Sequence changes in a 74-residue minibinder against bacterial CutA, followed one mutant at a time

The binder covers a mostly helical surface of the bacterial divalent-cation tolerance protein CutA, together with the short loops beside it. This surface is strongly polar: lysines and histidines dominate, a few glutamates add negative charge, and a methionine offers a greasy patch. All structures here are computed, and every effect on binding comes from a prediction model, not from a laboratory test.

Target, CutA: MKIYLFLSTAGSEREGKKIARHLVEEGLAACVNIVPRISSFFFWEGKLAQEKEVLILGKAEGKKLNKIKGHIQSMHSYSLPEILFFKVDGGEKRYLRWVARKGGGKVQKRG

Binder, starting design: GVDYDRIAERVIEKYGITDPEKIRKLRAFARRFRRSAEENGDNYTEEEVEEPLAVHLKYQLGVKIARLPFSNSR

This is the structural model for those sequences.
Amino acid sequence: MKIYLFLSTAGSEREGKKIARHLVEEGLAACVNIVPRISSFFFWEGKLAQEKEVLILGKAEGKKLNKIKGHIQSMHSYSLPEILFFKVDGGEKRYLRWVARKGGGKVQKRG
Amino acid sequence: GVDYDRIAERVIEKYGITDPEKIRKLRAFARRFRRSAEENGDNYTEEEVEEPLAVHLKYQLGVKIARLPFSNSR
Repeated sequence: MKIYLFLSTAGSEREGKKIARHLVEEGLAACVNIVPRISSFFFWEGKLAQEKEVLILGKAEGKKLNKIKGHIQSMHSYSLPEILFFKVDGGEKRYLRWVARKGGGKVQKRG
Repeated sequence: GVDYDRIAERVIEKYGITDPEKIRKLRAFARRFRRSAEENGDNYTEEEVEEPLAVHLKYQLGVKIARLPFSNSR
């Protein structure tokens, strides 16, 4: 069992929530957090830019990462979205098992 | 590796896409997705390519897709 955090950004809270909802509903991520109203600083065309963005932070089992990466790329409005993975080296075991069950299994409820 | 162009044509046929601009954009996304995978050393399966293409139709190209194939209950 290997658990990962994944990180992405979106240009709006609406887009970030759409991505988060999709990943959880499709059983790709156990949980996705949205941090609204972040400031992103970077150089663009020789000038320091500052943009308002939304941070997307999710938890998933490692076997889901390929699909998570593809789905985020495919639904993101940016042509080169930020997508980073961080392996979790430890944590509270019950929580990690919960992530593995939700991120490792498909959503199966029928009413 | 899998054939991204062939998968894109299969997705176009599967969802009955006839709008030339949407077809052009989907093919362009498939090529960008392939390039990204090659640069990263990712070795995606056919499913791992087909799913993002369908998701792209729904979320970026405005194609009305009620359920994506991989989200069906089992």

On the target, the helical part of the site includes E15, K18, H22, E26, N66, K67, K69, H71, Q73, S74 and M75, and the loops add L28, H76, S77 and S79. The binder meets it mainly with its third helix. There E47, E48 and E51 lie near target K67, P52 and V55 cover the region around H71 and S74, and H56, Y59 and Q60 continue towards M75. From helix 2, F29 and F33 pack against Q73 and its neighbours while S36 hydrogen-bonds to Q73. In the loop between these helices, D42 forms a salt bridge with K69 and Y44 packs on N66. Each mutant below is compared with the best design so far, which at first is this starting design.

The first mutant carries two swaps, E to F at position 51 in helix 3 and L to N at position 68 in the C-terminal loop. Predicted binding is greatly reduced, and the starting design stays in place. E51 originally pairs with target K67 and hydrogen-bonds to H71; F51 packs on E26 and H71 instead. N68 loses even the slight touch that L68 had with H22. The binder also shifts, and E47 loses its salt bridge with K67. A likely reason is that a neutral ring cannot replace a negative charge beside a lysine, though the two swaps are not separated.

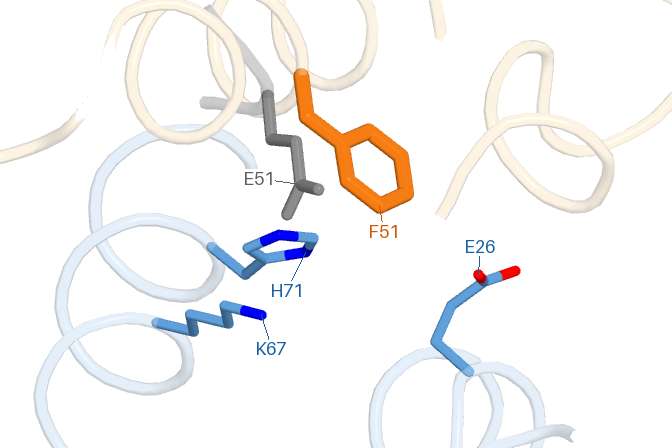
Close-up of the E to F swap at position 51, with the old side chain gray, the new one orange, and target residues E26, K67 and H71 blue. Throughout, dashed lines are the polar contacts of just the one model drawn; a bond that most other predictions lack is treated as absent in the text.

Next come E to Q at position 48 and Q to N at position 60, both in helix 3. This mutant ranks far lower in the prediction and is not kept. Q48 only grazes K67, where E48 had packed on both N66 and K67. N60 hydrogen-bonds to the backbone of H76 rather than that of M75, and its packing on M75 is gone. The shorter side chain at 60 and the lost charge at 48 may both contribute; the pair cannot say which matters more.

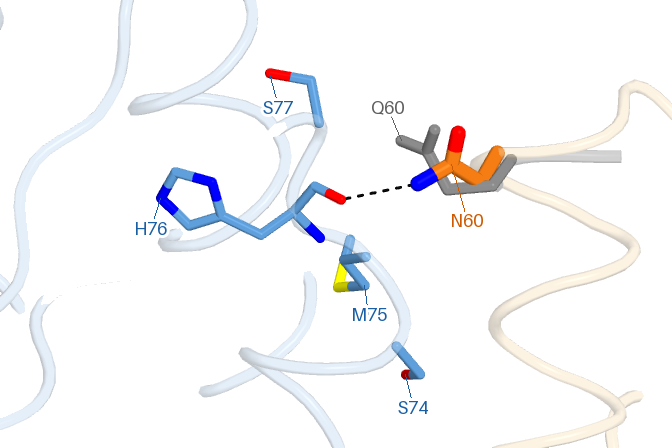
Close-up of the Q to N swap at position 60, with target residues S74, M75, H76 and S77.

Another mutant combines E to D at position 47 with E to Y at position 51. The modelled interface deteriorates, so the starting design still leads. D47 has no steady contact, whereas E47 had a salt bridge with K67. Y51 keeps its packing on H71 and gains a hydrogen bond to E26, but gives up the salt bridge with K67. The pose moves as well, and F33 loses Q73. The probable cost is the loss of two acidic partners for one lysine.

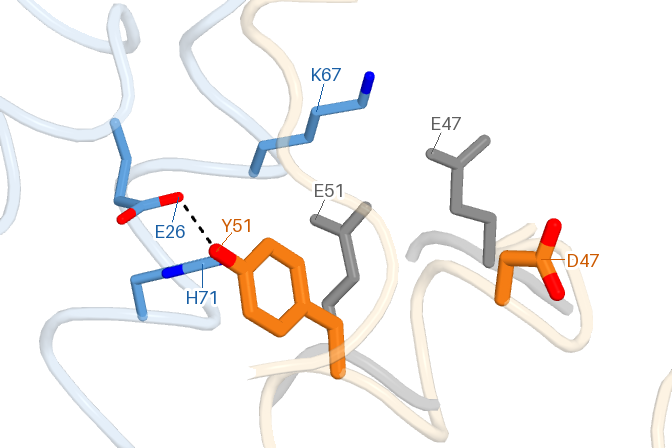
Close-up of the E to Y swap at position 51 and the E to D swap at position 47, with target residues E26, K67 and H71.

Position 55 in helix 3 changes from V to S, and position 73 near the C-terminus from S to L. The mutant is predicted to bind worse, and it is set aside. V55 had packed on H22, H71, S74 and M75; S55 is left with a hydrogen bond to S74. Position 73 makes no steady contact with either residue. The binder shifts, and E47 and E48 lose packing on K67 and N66 respectively. A small polar side chain probably fills this pocket less well than valine.

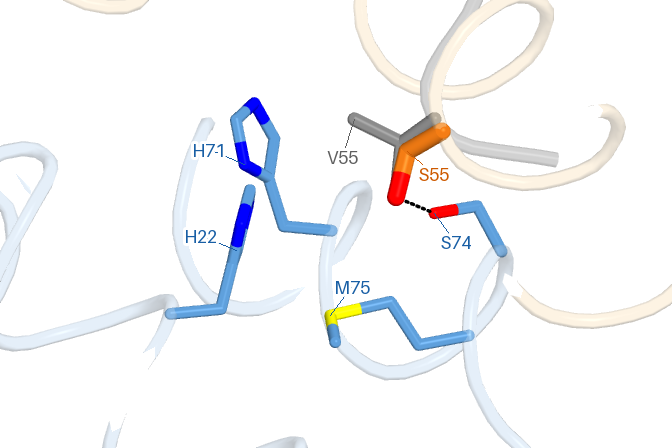
Close-up of the V to S swap at position 55, with target residues H22, H71, S74 and M75.

F to L at position 33 in helix 2 is paired with S to A at position 73. This pair ranks lower in the prediction, and the best design so far is unchanged. F33 packs on G70 and Q73, while L33 merely brushes Q73. Residue 73 is without steady contact before and after. The smaller, non-aromatic side chain at 33 is therefore the more visible cause, although the pairing leaves some doubt.

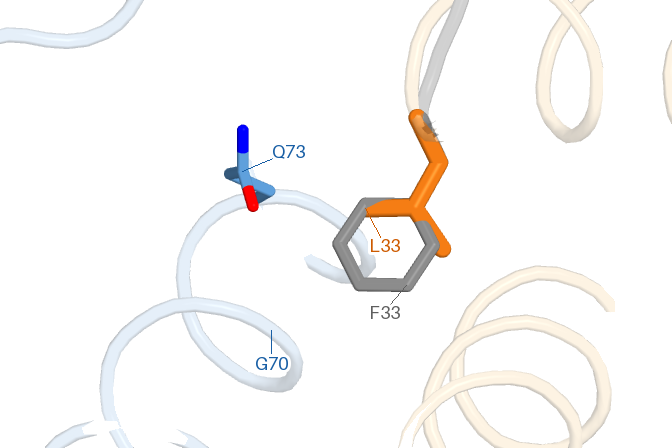
Close-up of the F to L swap at position 33, with target residues G70 and Q73.

Two helix 3 positions change together in the following mutant: E to N at 48 and V to H at 55. There is a large predicted loss, and the mutant is dropped. The model no longer settles on a reliable placement of the binder, so there are no new contacts to interpret. What is at stake is clear from the old ones: E48 against N66 and K67, and V55 against H22, H71, S74 and M75. The swaps remove a negative charge near a lysine and put a polar ring in place of a greasy side chain, which may be too much at once.

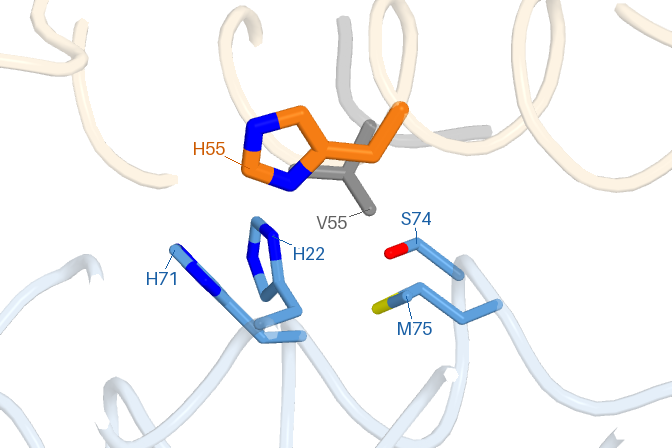
Close-up of the V to H swap at position 55, with target residues H22, H71, S74 and M75.

In the loop regions, Y to F at position 44 is tested with S to G at position 71. Predicted binding is essentially unchanged, and the mutant does not replace the starting design. F44 packs on N66 just as Y44 does, and residue 71 has no steady contact in either form. The ring, more than the hydroxyl, seems to be what position 44 supplies here.

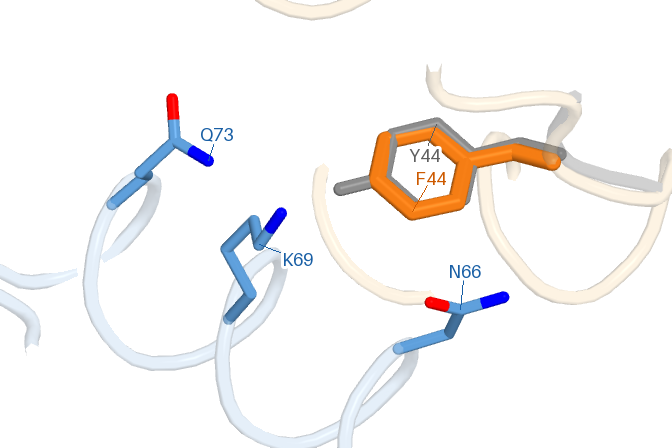
Close-up of the Y to F swap at position 44, with target residues N66, K69 and Q73.

The same loop then takes D to E at position 42 and Y to E at position 44. The modelled interface deteriorates sharply, and neither swap is carried forward. E42 retains the salt bridge with K69. E44, by contrast, has no steady contact where Y44 packed on N66, and E47 and E48 both lose their packing on K67. The missing aromatic ring is a reasonable suspect, since the charge at 42 still finds its partner.

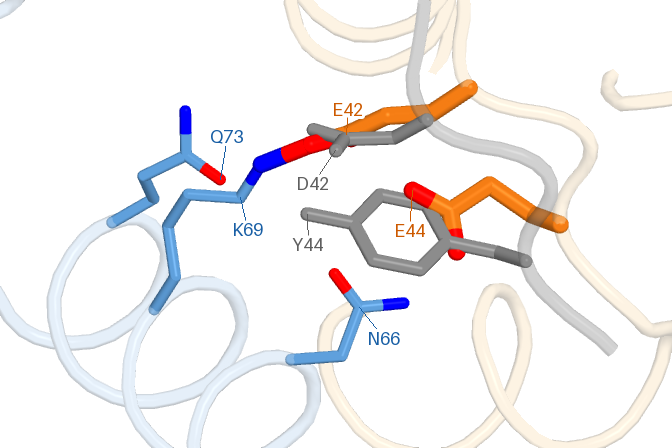
Close-up of the D to E swap at position 42 and the Y to E swap at position 44, with target residues N66, K69 and Q73.

Helix 3 is trimmed at two places, V to A at position 55 and Q to G at position 60. This mutant is predicted to bind much worse, and the starting design remains the reference. The binder's position on the target becomes uncertain, so the new contacts cannot be read. The originals were V55 packing on H22, H71, S74 and M75, and Q60 packing on M75 and hydrogen-bonding to its backbone. Both swaps remove side-chain bulk, which may leave too little to hold this end of the helix.

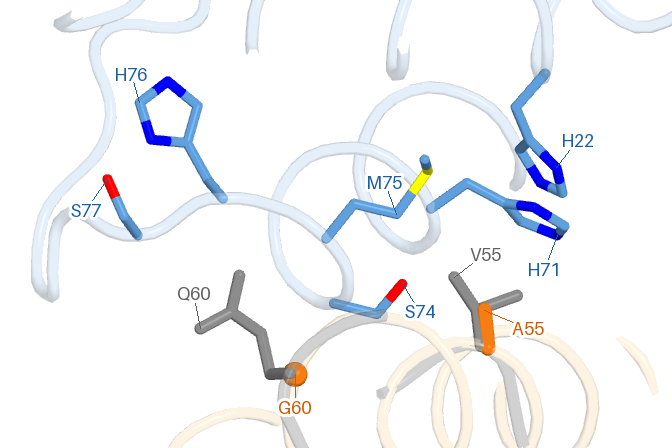
Close-up of the V to A swap at position 55 and the Q to G swap at position 60, with target residues H22, H71, S74, M75, H76 and S77.

Both swaps now fall in the C-terminal loop: L to W at position 68 and S to N at position 73. Predicted binding is improved, and this mutant becomes the best design so far. The contacts offer little explanation. W68 has no steady target contact, and N73 only skims E26, G27, K64, G105 and K106. The whole binder sits somewhat differently, so the benefit may be indirect, and it belongs to the pair rather than to either residue.

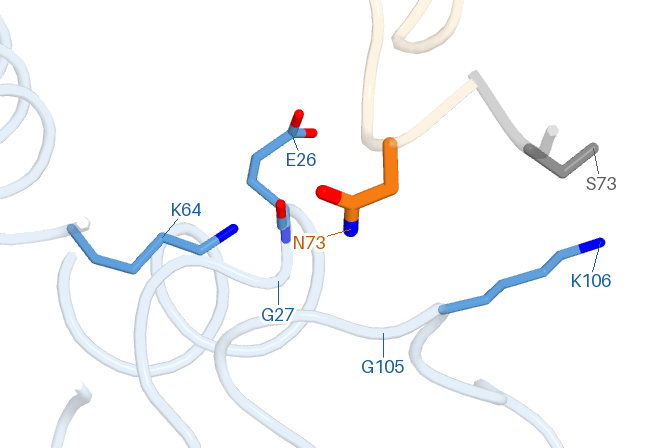
Close-up of the S to N swap at position 73, with the old binder laid onto the new pose and target residues E26, G27, K64, G105 and K106.

On this new background, F to Y at position 29 in helix 2 joins Y to F at position 44. The mutant ranks lower in the prediction, and W68 and N73 stay in place without these additions. Y29 gains a hydrogen bond to the backbone of S74 but no longer packs on Q73. F44 keeps N66 and loses K69, and F33 also loses Q73. The added polar contact apparently does not make up for the reduced packing.

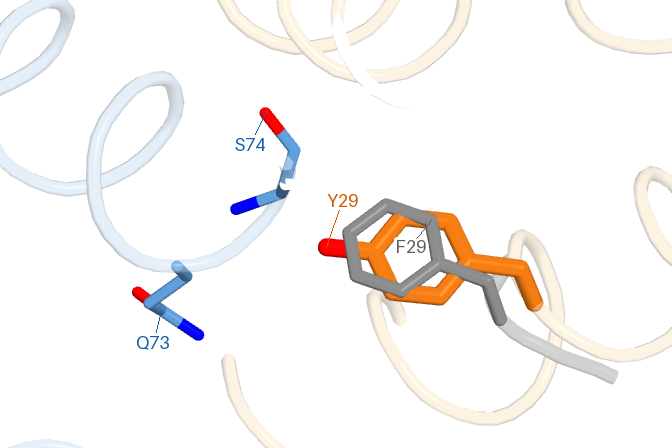
Close-up of the F to Y swap at position 29, with target residues Q73 and S74.

P to F at position 52 and V to L at position 55 enlarge two neighbouring side chains in helix 3. The modelled interface improves, and both swaps are carried forward. F52 retains what P52 had, packing on G70 and H71 with a backbone hydrogen bond to S74. L55 keeps H71, S74 and M75 and adds H22. Elsewhere Y44 now hydrogen-bonds to the backbone of N66 and Q60 reaches H76, while E47 loses K67 and E51 comes near E26, an unfavourable like charge. Extra greasy surface is a plausible source of the gain, but the two swaps share the credit.

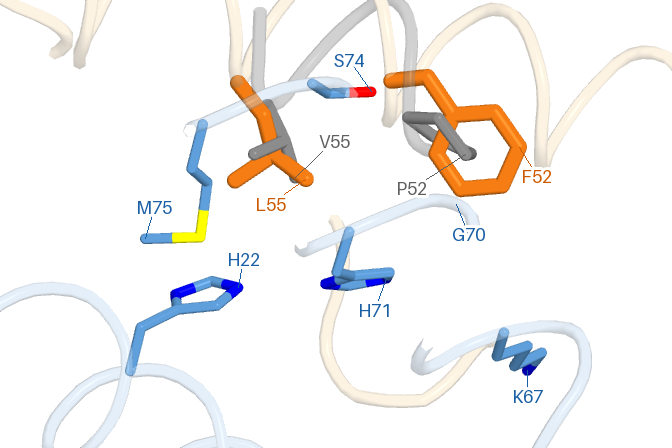
Close-up of the V to L swap at position 55 and the P to F swap at position 52, with target residues H22, K67, G70, H71, S74 and M75.

E to Y at position 51 returns, this time with F to E at position 52. Predicted binding is greatly reduced, and F52 and E51 are retained. No dependable pose emerges. Before the change, E51 packs on H71 despite sitting near E26, and F52 packs on G70 and H71. Replacing the phenylalanine with a charged side chain probably sacrifices that packing, though Y51 may add to the damage.

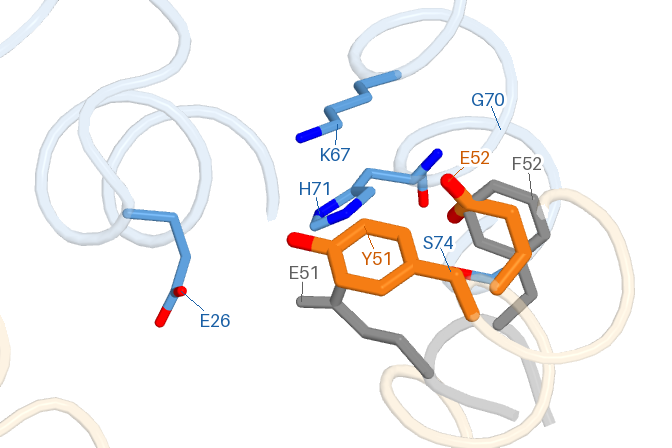
Close-up of the F to E swap at position 52 and the E to Y swap at position 51, with target residues E26, K67, G70, H71 and S74.

Y to L at position 59 in helix 3 is combined with N to D at position 72 in the C-terminal loop. The result is a large predicted loss, and the best design so far holds. L59 still packs on M75 but loses K18, which Y59 also covered. D72 has no steady contact, whereas N72 packed on L28. E48 loses K67 too. The contacts lost at both edited positions fit the outcome without dividing the blame.

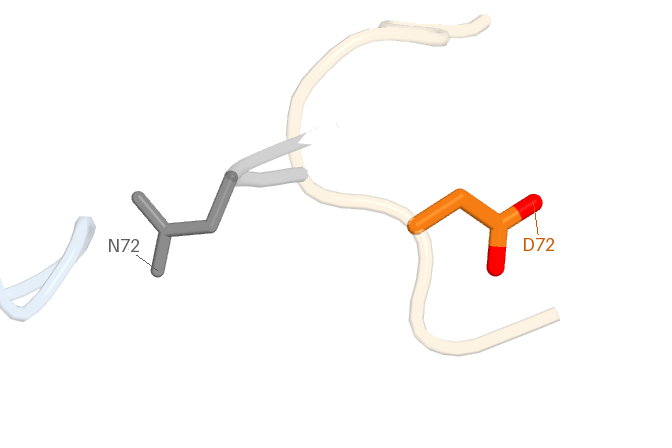
Close-up of the N to D swap at position 72, with the old binder laid onto the new pose and no target residue close enough to be drawn.

A further mutant places two aliphatic residues in helix 3, L for E at position 48 and I for Y at position 59. It is predicted to bind worse, so E48 and Y59 remain. L48 still packs on K67, and I59 still packs on K18 and M75. Only the packing of E51 on H71 disappears. Loss of the negative charge beside K67 is one possible reason, but the listed contacts account for the result only in part.

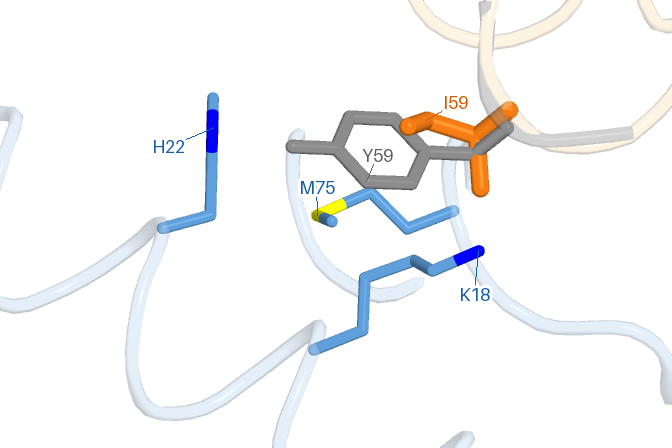
Close-up of the Y to I swap at position 59, with target residues K18, H22 and M75.

E to S at position 51 comes together with Q to E at position 60. This mutant ranks far lower in the prediction and goes no further. S51 has no steady contact, so relief from the like charge of E26 comes with the loss of packing on H71. E60 still packs on M75, H76 and S77, but it loses the hydrogen bond to the backbone of M75 and lies near E15. That second like-charge contact is a probable penalty, alongside the shortened side chain at 51.

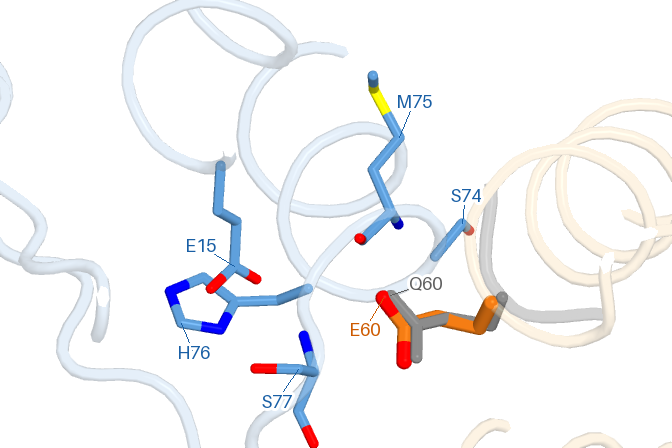
Close-up of the Q to E swap at position 60, with target residues E15, S74, M75, H76 and S77.

F to Y at position 29 is tried again, now with Y to S at position 44. The modelled interface deteriorates markedly, and both original aromatics stay. Y29 gains hydrogen bonds to S74 and to the backbone of Q73 and S74, but its packing on S74 is gone. S44 only skims N66, where Y44 had both packed and hydrogen-bonded to the backbone. Y59 also loses K18. The small side chain at 44 is a likely weakness, and the new hydrogen bonds at 29 do not rescue the design.

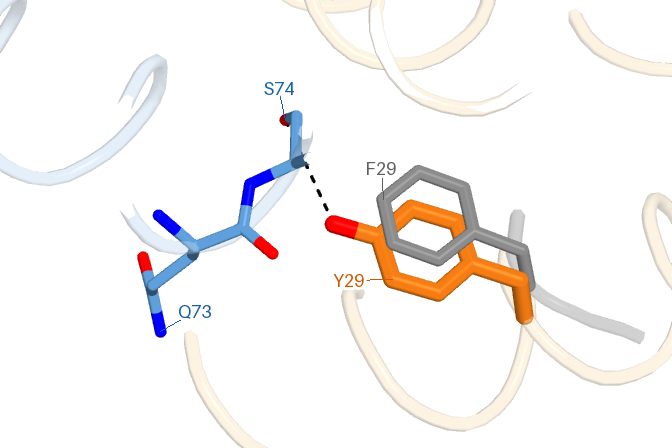
Close-up of the F to Y swap at position 29, with target residues Q73 and S74.

In helix 2, S becomes E at position 36, and in the C-terminal loop F becomes L at position 70. Predicted binding is reduced, and neither swap is adopted. E36 preserves the hydrogen bond to Q73, and R32 gains one to the backbone of S79. On the other side, L70 loses the faint touch that F70 had with E26, the pose shifts, and L55 no longer packs on S74. These modest changes do not clearly explain the loss.

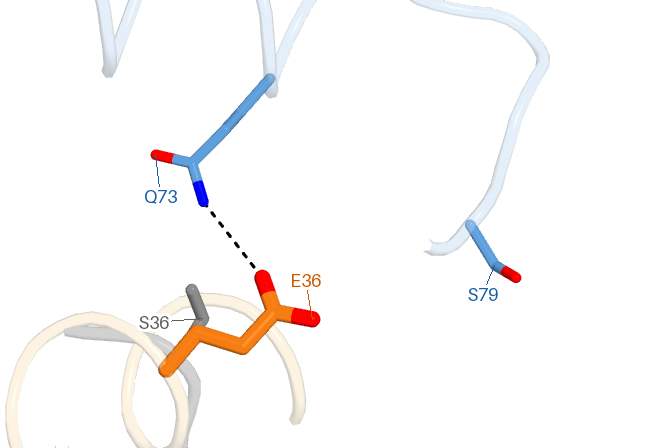
Close-up of the S to E swap at position 36, with target residues Q73 and S79.

L to Y at position 55 and Q for Y at position 59 alter the centre of helix 3. The mutant is predicted to bind much worse, and L55 and Y59 are kept. Y55 still packs on H22 and H71 but loses S74 and M75. Q59 holds M75 and loses K18. F52 gains packing on S74 while giving up its backbone hydrogen bond there, and E51 loses H71. Leucine's greasy, compact shape appears to suit position 55 better than a larger ring with a polar end, though the swap at 59 may matter as well.

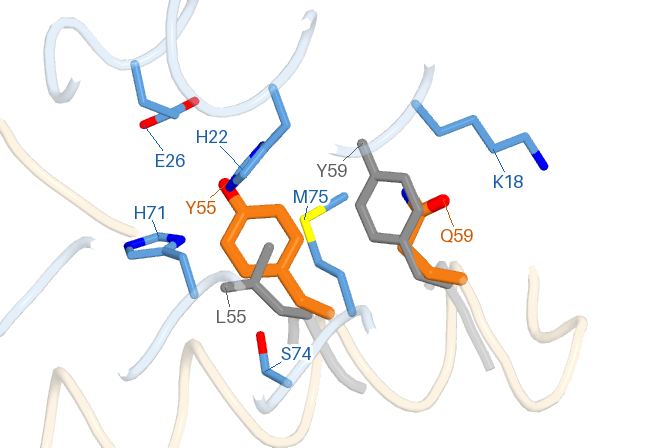
Close-up of the L to Y swap at position 55 and the Y to Q swap at position 59, with target residues K18, H22, E26, H71, S74 and M75.

The best design overall is therefore the mutant that added F52 and L55 to W68 and N73. It differs from the starting design at those four positions and ranks far higher in the prediction, with a confidently modelled interface.

Binder, final design: GVDYDRIAERVIEKYGITDPEKIRKLRAFARRFRRSAEENGDNYTEEEVEEFLALHLKYQLGVKIARWPFSNNR

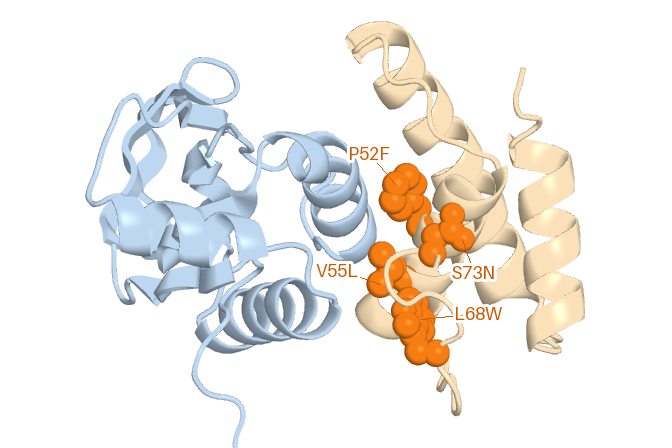
The whole final complex, with the target pale blue, the binder pale orange, and the side chains that differ from the start as orange spheres.

What this target wants from a binder, as far as the predictions favor anything, is a greasy and aromatic core framed by well-placed polar groups. Position 55 carries the centre, against H22, H71, S74 and M75. It favors a mid-sized aliphatic side chain: leucine is in the best design, valine serves in the earlier ones, and mutants with serine, alanine, histidine or tyrosine all rank lower. Phenylalanine at 52 fits beside it, against G70 and H71, whereas glutamate there accompanies a large loss. Position 59 favors tyrosine over leucine, isoleucine or glutamine, with K18 and M75 as its partners.

At the edges, F33 is preferred to leucine against G70 and Q73, and F29 to tyrosine near S74, even though tyrosine gains hydrogen bonds. Position 44 needs an aromatic ring on N66; phenylalanine can nearly match tyrosine, but glutamate and serine appear in much weaker mutants. Q60 suits the M75 to S77 stretch in both length and neutrality, since asparagine, glycine and glutamate all come with large losses.

Charge needs placing with care. Acids at 42 and 48 suit K69 and K67. Glutamate at 51 also outlasts phenylalanine, tyrosine and serine, although in the final design it sits near E26, so its role is less clear. New negative charge near E15 or E26 is best avoided, as are small side chains in the core and polar groups bought at the expense of packing. Nearly all these lessons come from paired swaps, so they describe tendencies rather than isolated effects. The gain from W68 and N73 in particular remains unexplained by direct contacts.